# Side-chain swaps in a minibinder against ribonuclease VapC

The target is ribonuclease VapC from the Terrabacteria group.

Target sequence: MIVIDCSALVLVLTAHGPDGELVRGRVAAAGDVYAPTLLDYEIQSALLGMQRGGKLTEREVERAVAAYRMLPIAKRETLAFWDRVKKLHANLSAYDAQYVALAEALGVPLITSDSRIKRSGAAKCDIEVFASVGP

Starting binder: ENRFMRNLLEALYEVLKKIKKAKKEGNTEEVEDLKEIMSIFIDFLEAYVKFKKGKGDDDDDDDEKLVKYFKRV

The two are predicted to dock like this:
């Protein structure tokens, strides 16, 4: 079982080559995949941002959203984790804290491409980093 | 068992039904779009089959046939 964040999901939906293959393989092996309901909003923002930046065409965004809708990701509300999110926010964004708090509560790894989440040292769950860019 | 992959296979069969309908309707643009969506899910299936082969699971023969089937669509 895993929690997946938006950065890793972008790789799942849009990355060609080995980086995409690696993260898809990890997700396929997980058995169960969870995310905060926040993921629905973040993935749309990320894909629209990539379209605006010229990385994806409108059709590629439509296909990625359609694929996302069909992915069997179990969504969870996270407001109940407020006390933990508040503590995590000392070192992480409030959005990243949602994913970490859910992964901690489930006792499972968080799958991300954001190495800063792991380097923060704030999480009490395992952080698995894929295709990280930079330090 | 792997609930993510089971549900993903169900989604693959639904996409296949939509492709067949779009082909009958002559909607070539919709066929192309659905095939691109299906290719993402085929990548998951291929990764899963490789994972099962690495564990020495003999059930992977049927999964490899499914991968080949979907790629022919």
């Amino acid at each position: 079982m895993i929690v997946i964040d938006c950065s890793a999901l972008v790789l799942v939906l849009t990355a060609h080559g080995p980086d995409g293959e690696l993260v898809r393989g990890r997700v396929a092996a997980a058995g169960d995949v969870y995310a905060p309901t926040l993921l629905d909003y973040e993935i749309q923002s990320a894909l629209l941002g990539m379209q605006r930046g010229g990385k994806l065409t409108e059709r590629e965004v439509e296909r990625a959203v359609a694929a996302y809708r069909m992915l069997p990701i179990a969504k969870r509300e996270t407001l109940a984790f407020w006390d933990r999110v508040k503590k995590l926010h000392a070192n992480l964004s409030a959005y990243d804290a949602q994913y970490v708090a859910l992964a901690e509560a489930l006792g499972v790894p968080l799958i991300t491409s954001d190495s800063r989440i792991k380097r923060s040292g704030a999480a009490k769950c395992d952080i698995e980093v894929f295709a990280s860019v930079g330090p | 068992e792997n609930r993510f992959m089971r549900n993903l296979l169900e989604a693959l069969y639904e996409v296949l039904k939509k492709i067949k309908k779009a082909k009958k309707e002559g909607n070539t643009e919709e066929v192309e779009d659905l095939k691109e969506i299906m290719s993402i899910f085929i990548d998951f299936l291929e990764a899963y089959v490789k994972f099962k082969k690495g564990k020495g699971d003999d059930d992977d023969d049927d999964d490899e046939k499914l991968v080949k089937y979907f790629k022919r669509v």

Every structure and binding outcome here was predicted by computation, and none was measured.

## Trial 1: Glu36 to Phe

Glu36, in the binder's second helix, rested against the target's Arg63. After the swap to Phe, the binder was predicted to bind about as before.

The ring also lay against Arg63, while the binder's Ile37 lost touch with that arginine. The acid's charge was apparently dispensable here. The starting design remained the parent, the best design so far and the base for the next swap.

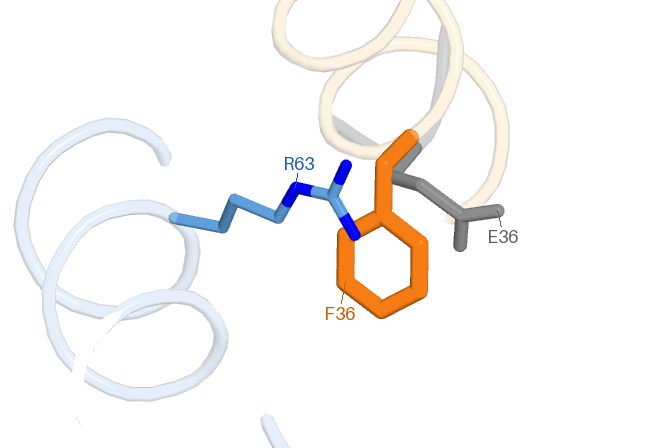
Glu36 to Phe beside the target's Arg63, with the old side chain gray, the new one orange and target residues blue. Each close-up shows one of several predicted models, with close polar atoms joined by dashes; a bond that most other predictions lack is treated as absent in the text.

## Trial 2: Glu36 to Leu

The same Glu36, next to the target's Arg63, became Leu. After this swap, the predicted affinity for the target was about the same.

Leu kept the contact, though the binder's Asp33 lost its salt bridge to Arg63. With neither hydrophobic replacement offering an advantage, the parent was retained.

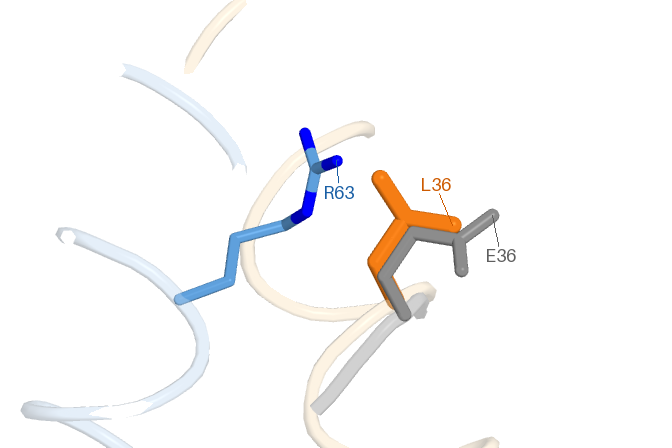
Glu36 to Leu, with the target's Arg63.

## Trial 3: Glu29 to Arg

Glu29, in the binder's second helix, only grazed the target's Arg59. With Arg in its place, the modelled association seemed to improve.

Arg29 lay against Arg59, bringing two positive charges close together. Fuller contact from the longer side chain may have outweighed the repulsion, but the contacts do not readily explain the gain. This variant became the parent.

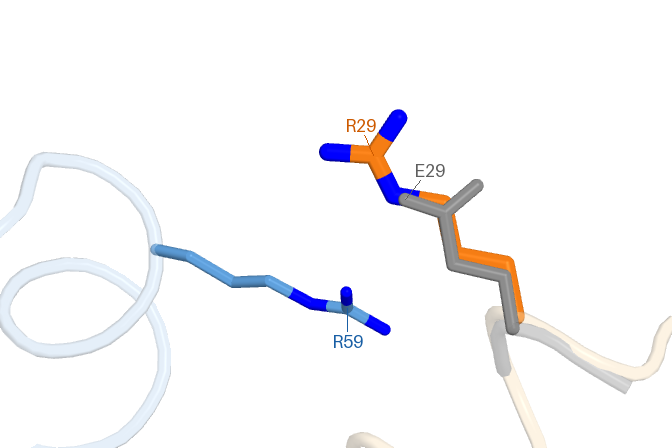
Glu29 to Arg, with the target's Arg59.

## Trial 4: Phe4 to Tyr, Ala11 to Ile and Val15 to Leu

In the binder's first helix, Phe4 sat among the target's Val27, Ala28, Val33 and Pro72 and made a backbone hydrogen bond to its Gly31. Ala11 and Val15 both touched the target's Met70. With Tyr, Ile and Leu in place, predicted binding fell sharply.

Ile11 and Leu15 still reached Met70, but Tyr4 lost Val27 and the hydrogen bond. The binder's Asn2 and Arg3 also let go of Gly31. A hydroxyl may have fitted poorly in this hydrophobic patch, though any of the swaps could have contributed. All were discarded.

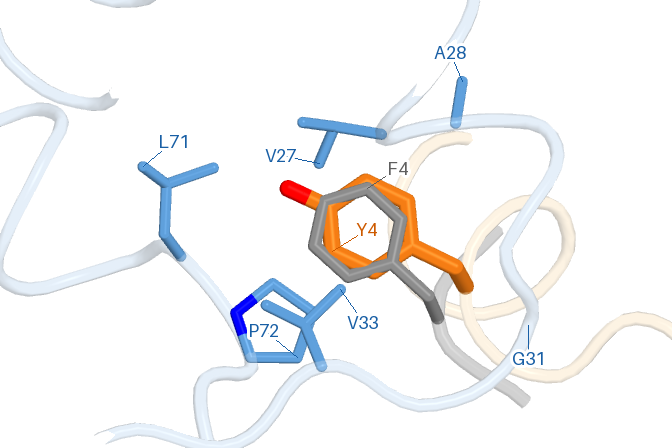
Phe4 to Tyr among the target's Val27, Ala28, Gly31, Val33 and Pro72.

## Trial 5: Ala47 to Leu

Ala47, in the binder's second helix, touched only the target's Arg24. For the swap to Leu, the computed binding verdict was favorable.

Leu reached across the target's Glu21, Arg24 and Gly25. Glycine leaves room on a helix surface, and the stems of Glu and Arg are nonpolar, so the larger side chain probably covered surface that Ala had left open. Although the binder's Asp43 now lay near the similarly charged Glu21, Leu47 joined Arg29 in the parent.

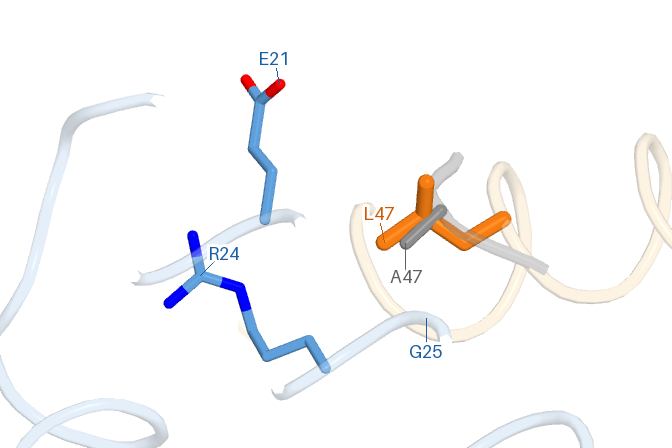
Ala47 to Leu, with the target's Glu21, Arg24 and Gly25.

## Trial 6: Phe51 to Leu

Phe51, further along the binder's second helix, leaned on the target's Ala29. Its swap to Leu was evaluated for an effect on binding, and the predicted call was neutral.

Leu touched Ala29 too, suggesting that so small a partner did not need an aromatic ring. The parent kept Phe51.

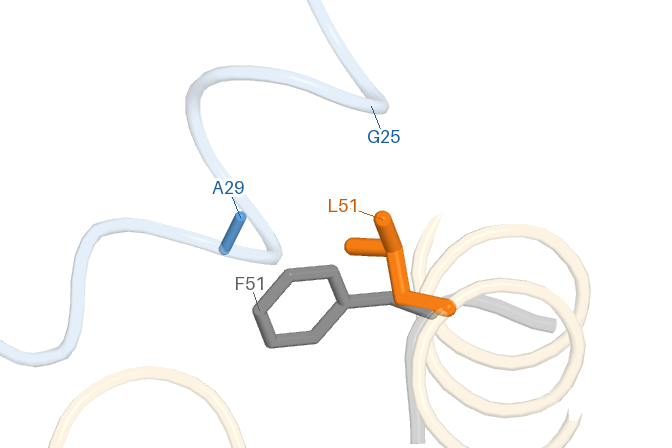
Phe51 to Leu near the target's Gly25 and Ala29.

## Trial 7: Ala11 to Ser, Glu36 to Ala and Phe44 to Ile

The binder's Ala11 touched the target's Met70, and Glu36 its Arg63. Phe44, in the second helix, spanned the target's Val12, Arg24, Val27, Ala28 and Leu71. After the swaps to Ser, Ala and Ile, the binder was predicted to bind more tightly.

Ser11 stayed against Met70 and added a hydrogen bond to its backbone. Ala36 still met Arg63, while Ile44 kept only Arg24 and Ala28. The new bond may have helped, or smaller side chains may have let the helices settle better, but no swap was tested alone. All three entered the parent.

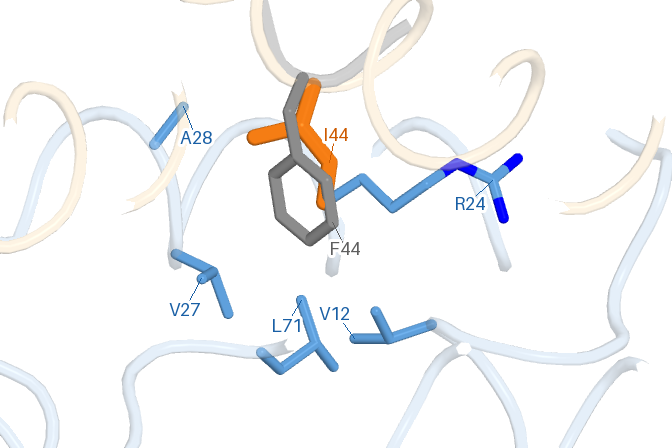
Phe44 to Ile, with the target's Val12, Arg24, Val27, Ala28 and Leu71.

## Trial 8: Lys52 to Leu

Lys52, in the binder's second helix, had no lasting contact with the target. After the swap to Leu, the expected affinity was essentially the same.

Leu found no partner either, so its hydrophobic surface presumably had nothing on the target to cover. Lys52 stayed.

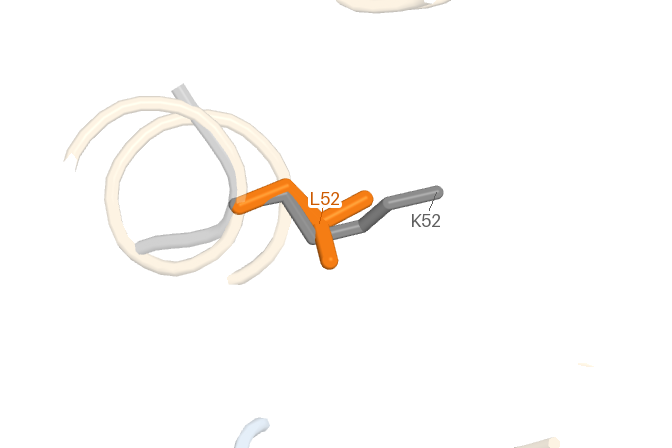
Lys52 to Leu, with no target residue near enough to be drawn.

## Trial 9: Phe51 to Leu

The binder's Phe51 still rested on the target's Ala29, now in a parent carrying Ile44. With Leu at position 51, the modelled association seemed to hold.

Leu again preserved the Ala29 contact, so the tolerance seen earlier survived the changes elsewhere in the binder. The swap was not adopted.

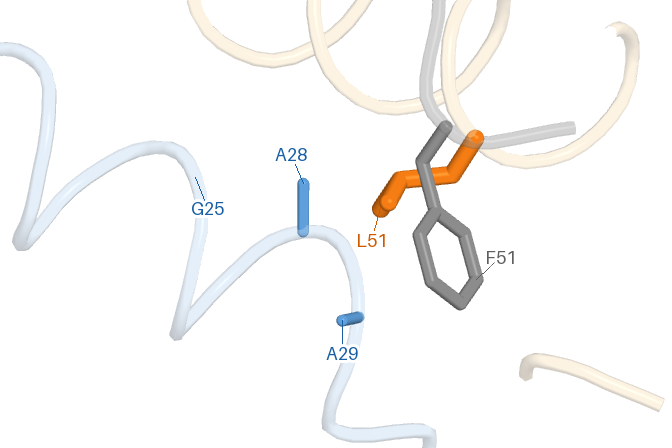
Phe51 to Leu near the target's Gly25, Ala28 and Ala29.

## Trial 10: Asp43 to Ser

The binder's Asp43 had formed a salt bridge with the target's Arg24 in the starting design, but only brushed it in this parent. With Ser in place, predicted binding stayed level.

Ser43 made a hydrogen bond to Arg24. Trading a marginal charged contact for a neutral polar one was apparently an even exchange, and the parent kept Asp43.

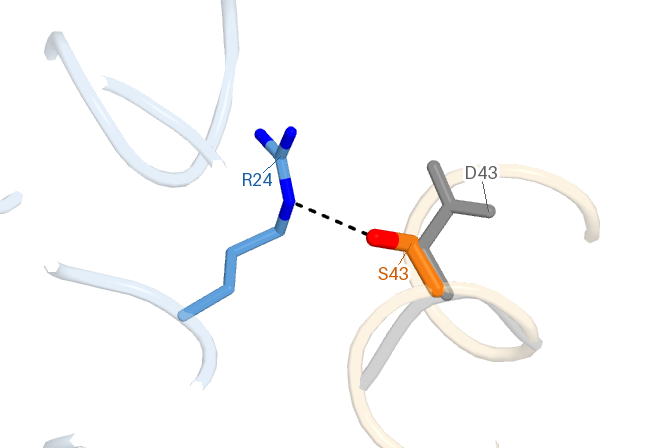
Asp43 to Ser, with the target's Arg24.

## Trial 11: Phe4 to Tyr, Glu14 to Gln and Asp33 to Gly

The binder's Phe4 nestled against the target's Val27, Val33 and Pro72, with its backbone bonded to Gly31. Glu14 touched the target's Met70, and Asp33 formed salt bridges with its Arg59 and Arg63. For Tyr, Gln and Gly together, the computed verdict was strongly unfavorable.

The variant could not be placed reliably on the target, so its contacts were unknown. Tyr4 had now featured in two large setbacks, but Gly33 also removed a bridging charge and could have weakened the helix. The parent stood.

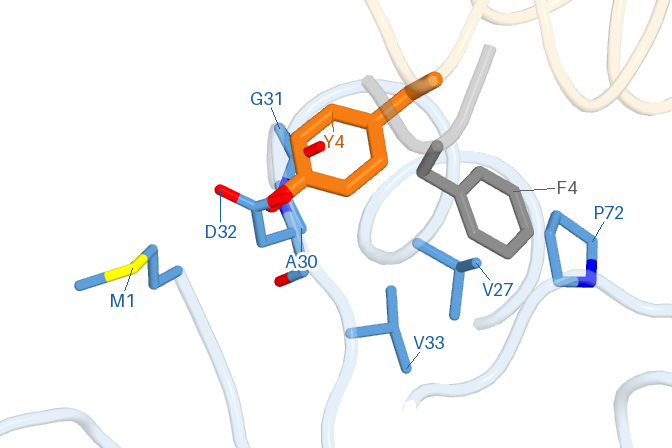
Phe4 to Tyr, laid onto the parent's pose, near the target's Val27, Gly31, Val33 and Pro72.

## Trial 12: Tyr13 to Phe, Glu14 to Lys and Ile37 to Val

The binder's Tyr13 had no persistent target contact, Glu14 touched the target's Met70, and Ile37 lay against its Arg63, Ala66 and Ala67. Phe, Lys and Val were evaluated together, and the predicted call on binding was neutral.

Phe13 stayed clear of the target and Lys14 only skimmed Met70. Val37 retained all of Ile's partners, probably because it is similarly branched and just one carbon smaller. None was carried forward.

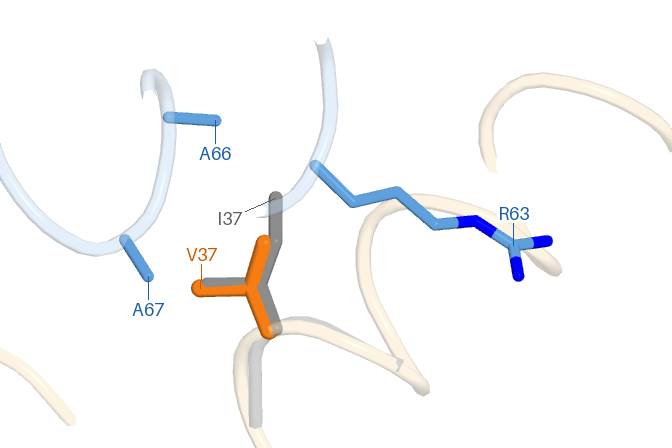
Ile37 to Val, with the target's Arg63, Ala66 and Ala67.

## Trial 13: Tyr13 to Phe, Ile37 to Val and Ser39 to Gly

Of these binder residues, only Ile37 consistently met the target, at Arg63, Ala66 and Ala67. After the swaps to Phe, Val and Gly, the binder was expected to bind much as before.

Val37 again held those contacts, while Phe13 and Gly39 remained off the interface. Glycine can destabilize a helix, but no net cost showed here. The parent was unchanged.

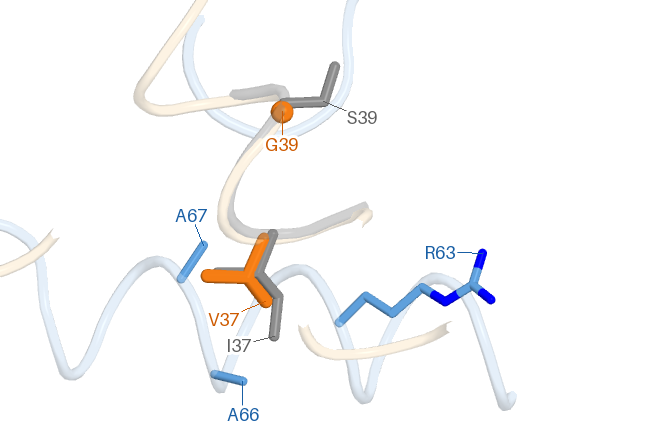
Ile37 to Val and Ser39 to Gly, with the target's Arg63, Ala66 and Ala67.

## Trial 14: Arg29 to Lys

In this parent, the binder's Arg29 lay along the target's Arg59 and hydrogen-bonded to it through its own backbone. After the swap to Lys, the predicted affinity was about the same.

Lys kept both interactions. A backbone bond needs no particular side chain, and either long, basic residue could apparently supply the remaining contact. Arg29 was retained.

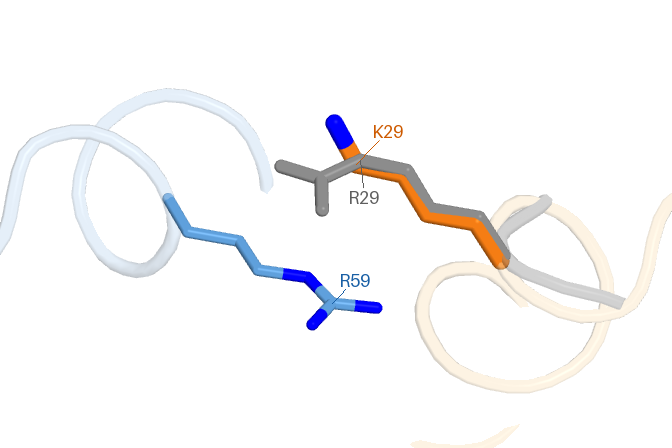
Arg29 to Lys, with the target's Arg59.

## Trial 15: Tyr48 to Met

Tyr48, in the binder's second helix, rested on the target's Ala28. With Met there, the modelled association seemed to deteriorate severely.

Met still touched Ala28, and some contacts appeared elsewhere, including the binder's Ile40 with the target's Leu13. However, the binder's Asn2 and Arg3 lost their hydrogen bonds to the target's backbone at Ala28 and Gly31, respectively. The rigid ring may have helped hold the binder's N-terminus in position. The parent kept Tyr48.

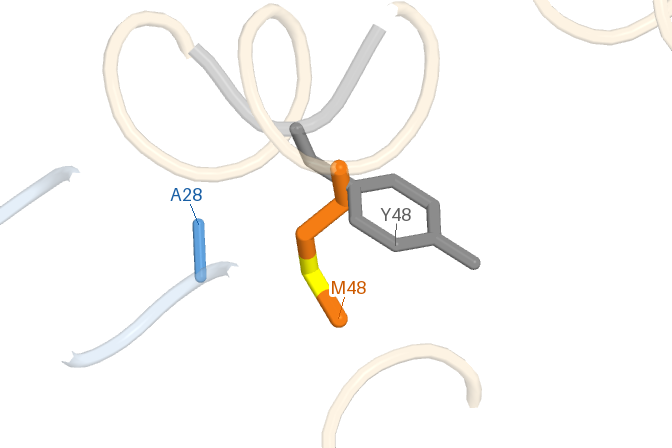
Tyr48 to Met, with the target's Ala28.

## Trial 16: Ser11 to Tyr, Phe41 to Tyr and Phe51 to Trp

The binder's Ser11 hydrogen-bonded to the backbone of the target's Met70. Phe41 lay against the target's Ala67, Met70 and Leu71, and Phe51 against its Ala29. With the two tyrosines and Trp in place, predicted binding fell steeply.

Tyr11 touched Met70 and Pro72 but lost the hydrogen bond. Tyr41 kept its neighbors and gained a bond to the Ala67 backbone, while Trp51 stayed on Ala29. The lost bond or the added bulk could have been responsible. The set was dropped.

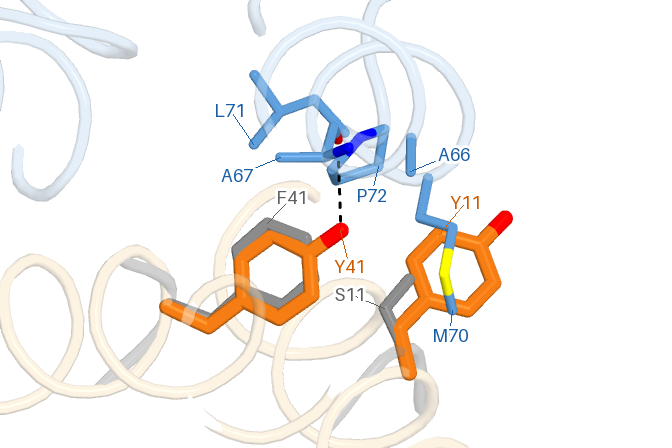
Phe41 to Tyr and Ser11 to Tyr, with the target's Ala67, Met70, Leu71 and Pro72.

## Trial 17: Phe4 to Leu, Leu8 to Phe and Arg29 to Leu

The binder's Phe4 occupied the patch formed by the target's Val27, Val33 and Pro72. Leu8 also touched Pro72, and Arg29 lay along the target's Arg59. For these three swaps, the computed binding verdict was heavily unfavorable.

No trustworthy binding arrangement emerged. Moving the ring from position 4 to position 8 may have spoiled the fit around Pro72, though the effect of Leu29 could not be separated out. The parent stood.

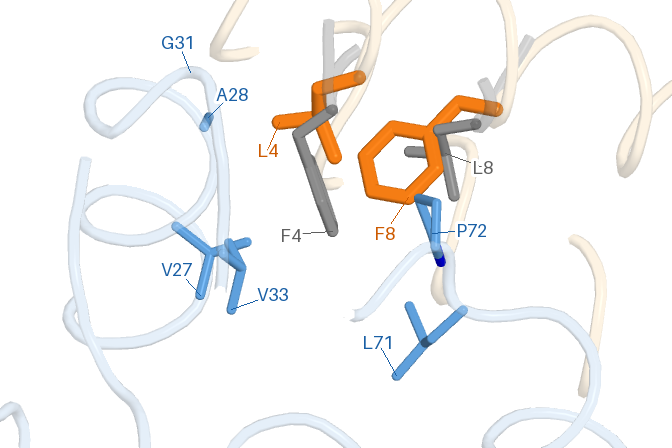
Phe4 to Leu and Leu8 to Phe, with the target's Val27, Gly31, Val33 and Pro72.

## Trial 18: Phe4 to Met

Here the binder's Phe4, seated against the target's Val27, Val33 and Pro72, was changed alone. Met was evaluated for its effect on binding, and the predicted call was strongly unfavorable.

Met kept Val33, Pro72 and the backbone bond to the target's Gly31, but lost Val27. Nearby, the binder's Arg3 lost its bond to Gly31, Met5 left Ala28, and Leu8 left Pro72, although Ile40 gained the target's Leu13. The Phe ring's shape probably seated this whole end of the helix, and it was retained.

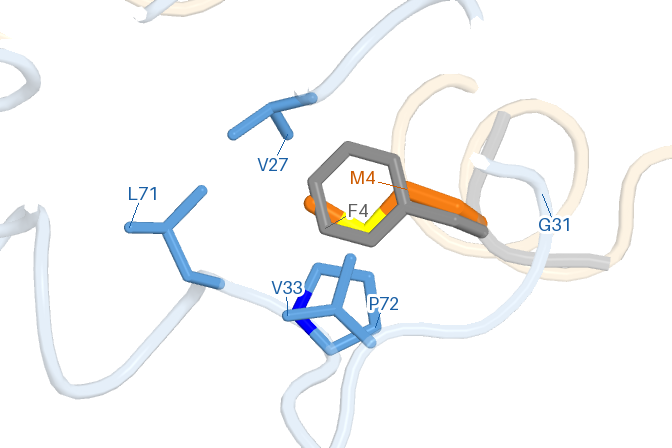
Phe4 to Met, with the target's Val27, Gly31, Val33 and Pro72.

## Trial 19: Met5 to Gln, Ile37 to Leu and Phe41 to Trp

The binder's Met5 touched the target's Ala28. Ile37 met the target's Arg63, Ala66 and Ala67, and Phe41 its Ala67, Met70 and Leu71. After the swaps to Gln, Leu and Trp, the binder was predicted to bind far more loosely.

The prediction gave no dependable placement on the target. Trp may have crowded the interface, Leu branches differently from Ile, and Gln made a hydrophobic contact polar, so the cause remained open. None was kept.

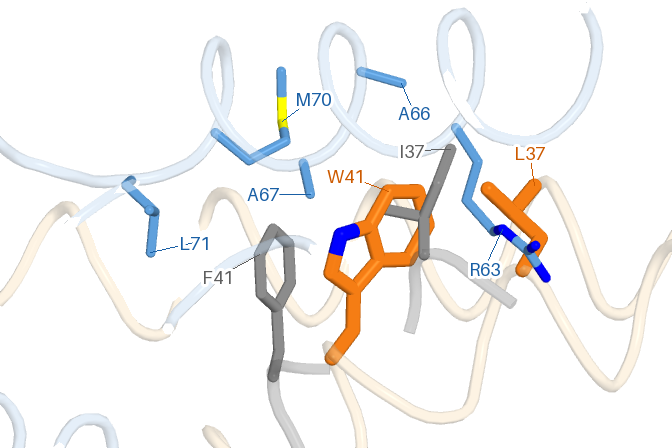
Phe41 to Trp and Ile37 to Leu, with the target's Arg63, Ala66, Ala67, Met70 and Leu71.

## The resulting design

The best design came from trial 7 and carried Ala11 to Ser, Glu29 to Arg, Glu36 to Ala, Phe44 to Ile and Ala47 to Leu. It was predicted to bind far better than the starting binder, with a confidently modelled interface.

Final binder: ENRFMRNLLESLYEVLKKIKKAKKEGNTREVEDLKAIMSIFIDILELYVKFKKGKGDDDDDDDEKLVKYFKRV

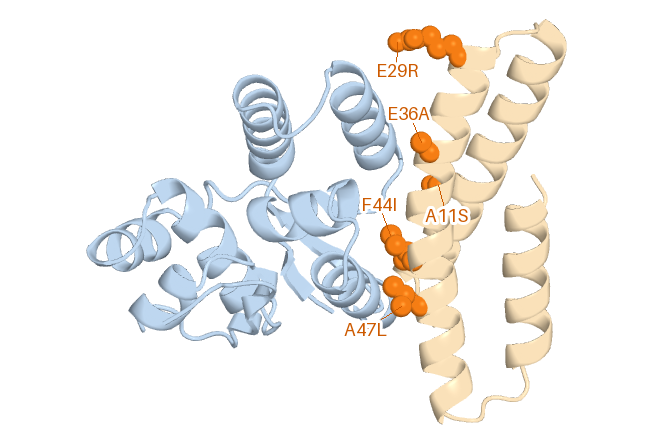
The whole final complex, with the target pale blue, the binder pale orange and side chains that differ from the start as orange spheres.

## What this target wants from a binder

The predictions favor Phe at binder position 4, against the target's Val27, Val33 and Pro72, and Tyr at position 48, against its Ala28. Met at either position was very costly and disturbed the binder's N-terminal hydrogen bonds.

Along the binder's second helix, they favor Leu47 over the target's Glu21, Arg24 and Gly25, and Arg or Lys at position 29 beside its Arg59. Ile or Val suited position 37, and Phe or Leu position 51. The smaller Ala36 and Ile44 were favored as a set with Ser11 in the first helix. Asp33, bridging the target's Arg59 and Arg63, and Phe41, against its Ala67, Met70 and Leu71, look worth keeping, though neither was changed alone.

The predictions argue against replacing Phe4 or Tyr48 and, less certainly, against bulky side chains at binder position 11 or a larger ring at position 41, both near the target's Met70. They showed no benefit from hydrophobic bulk at binder position 36, or at position 52, where it did not reach the target.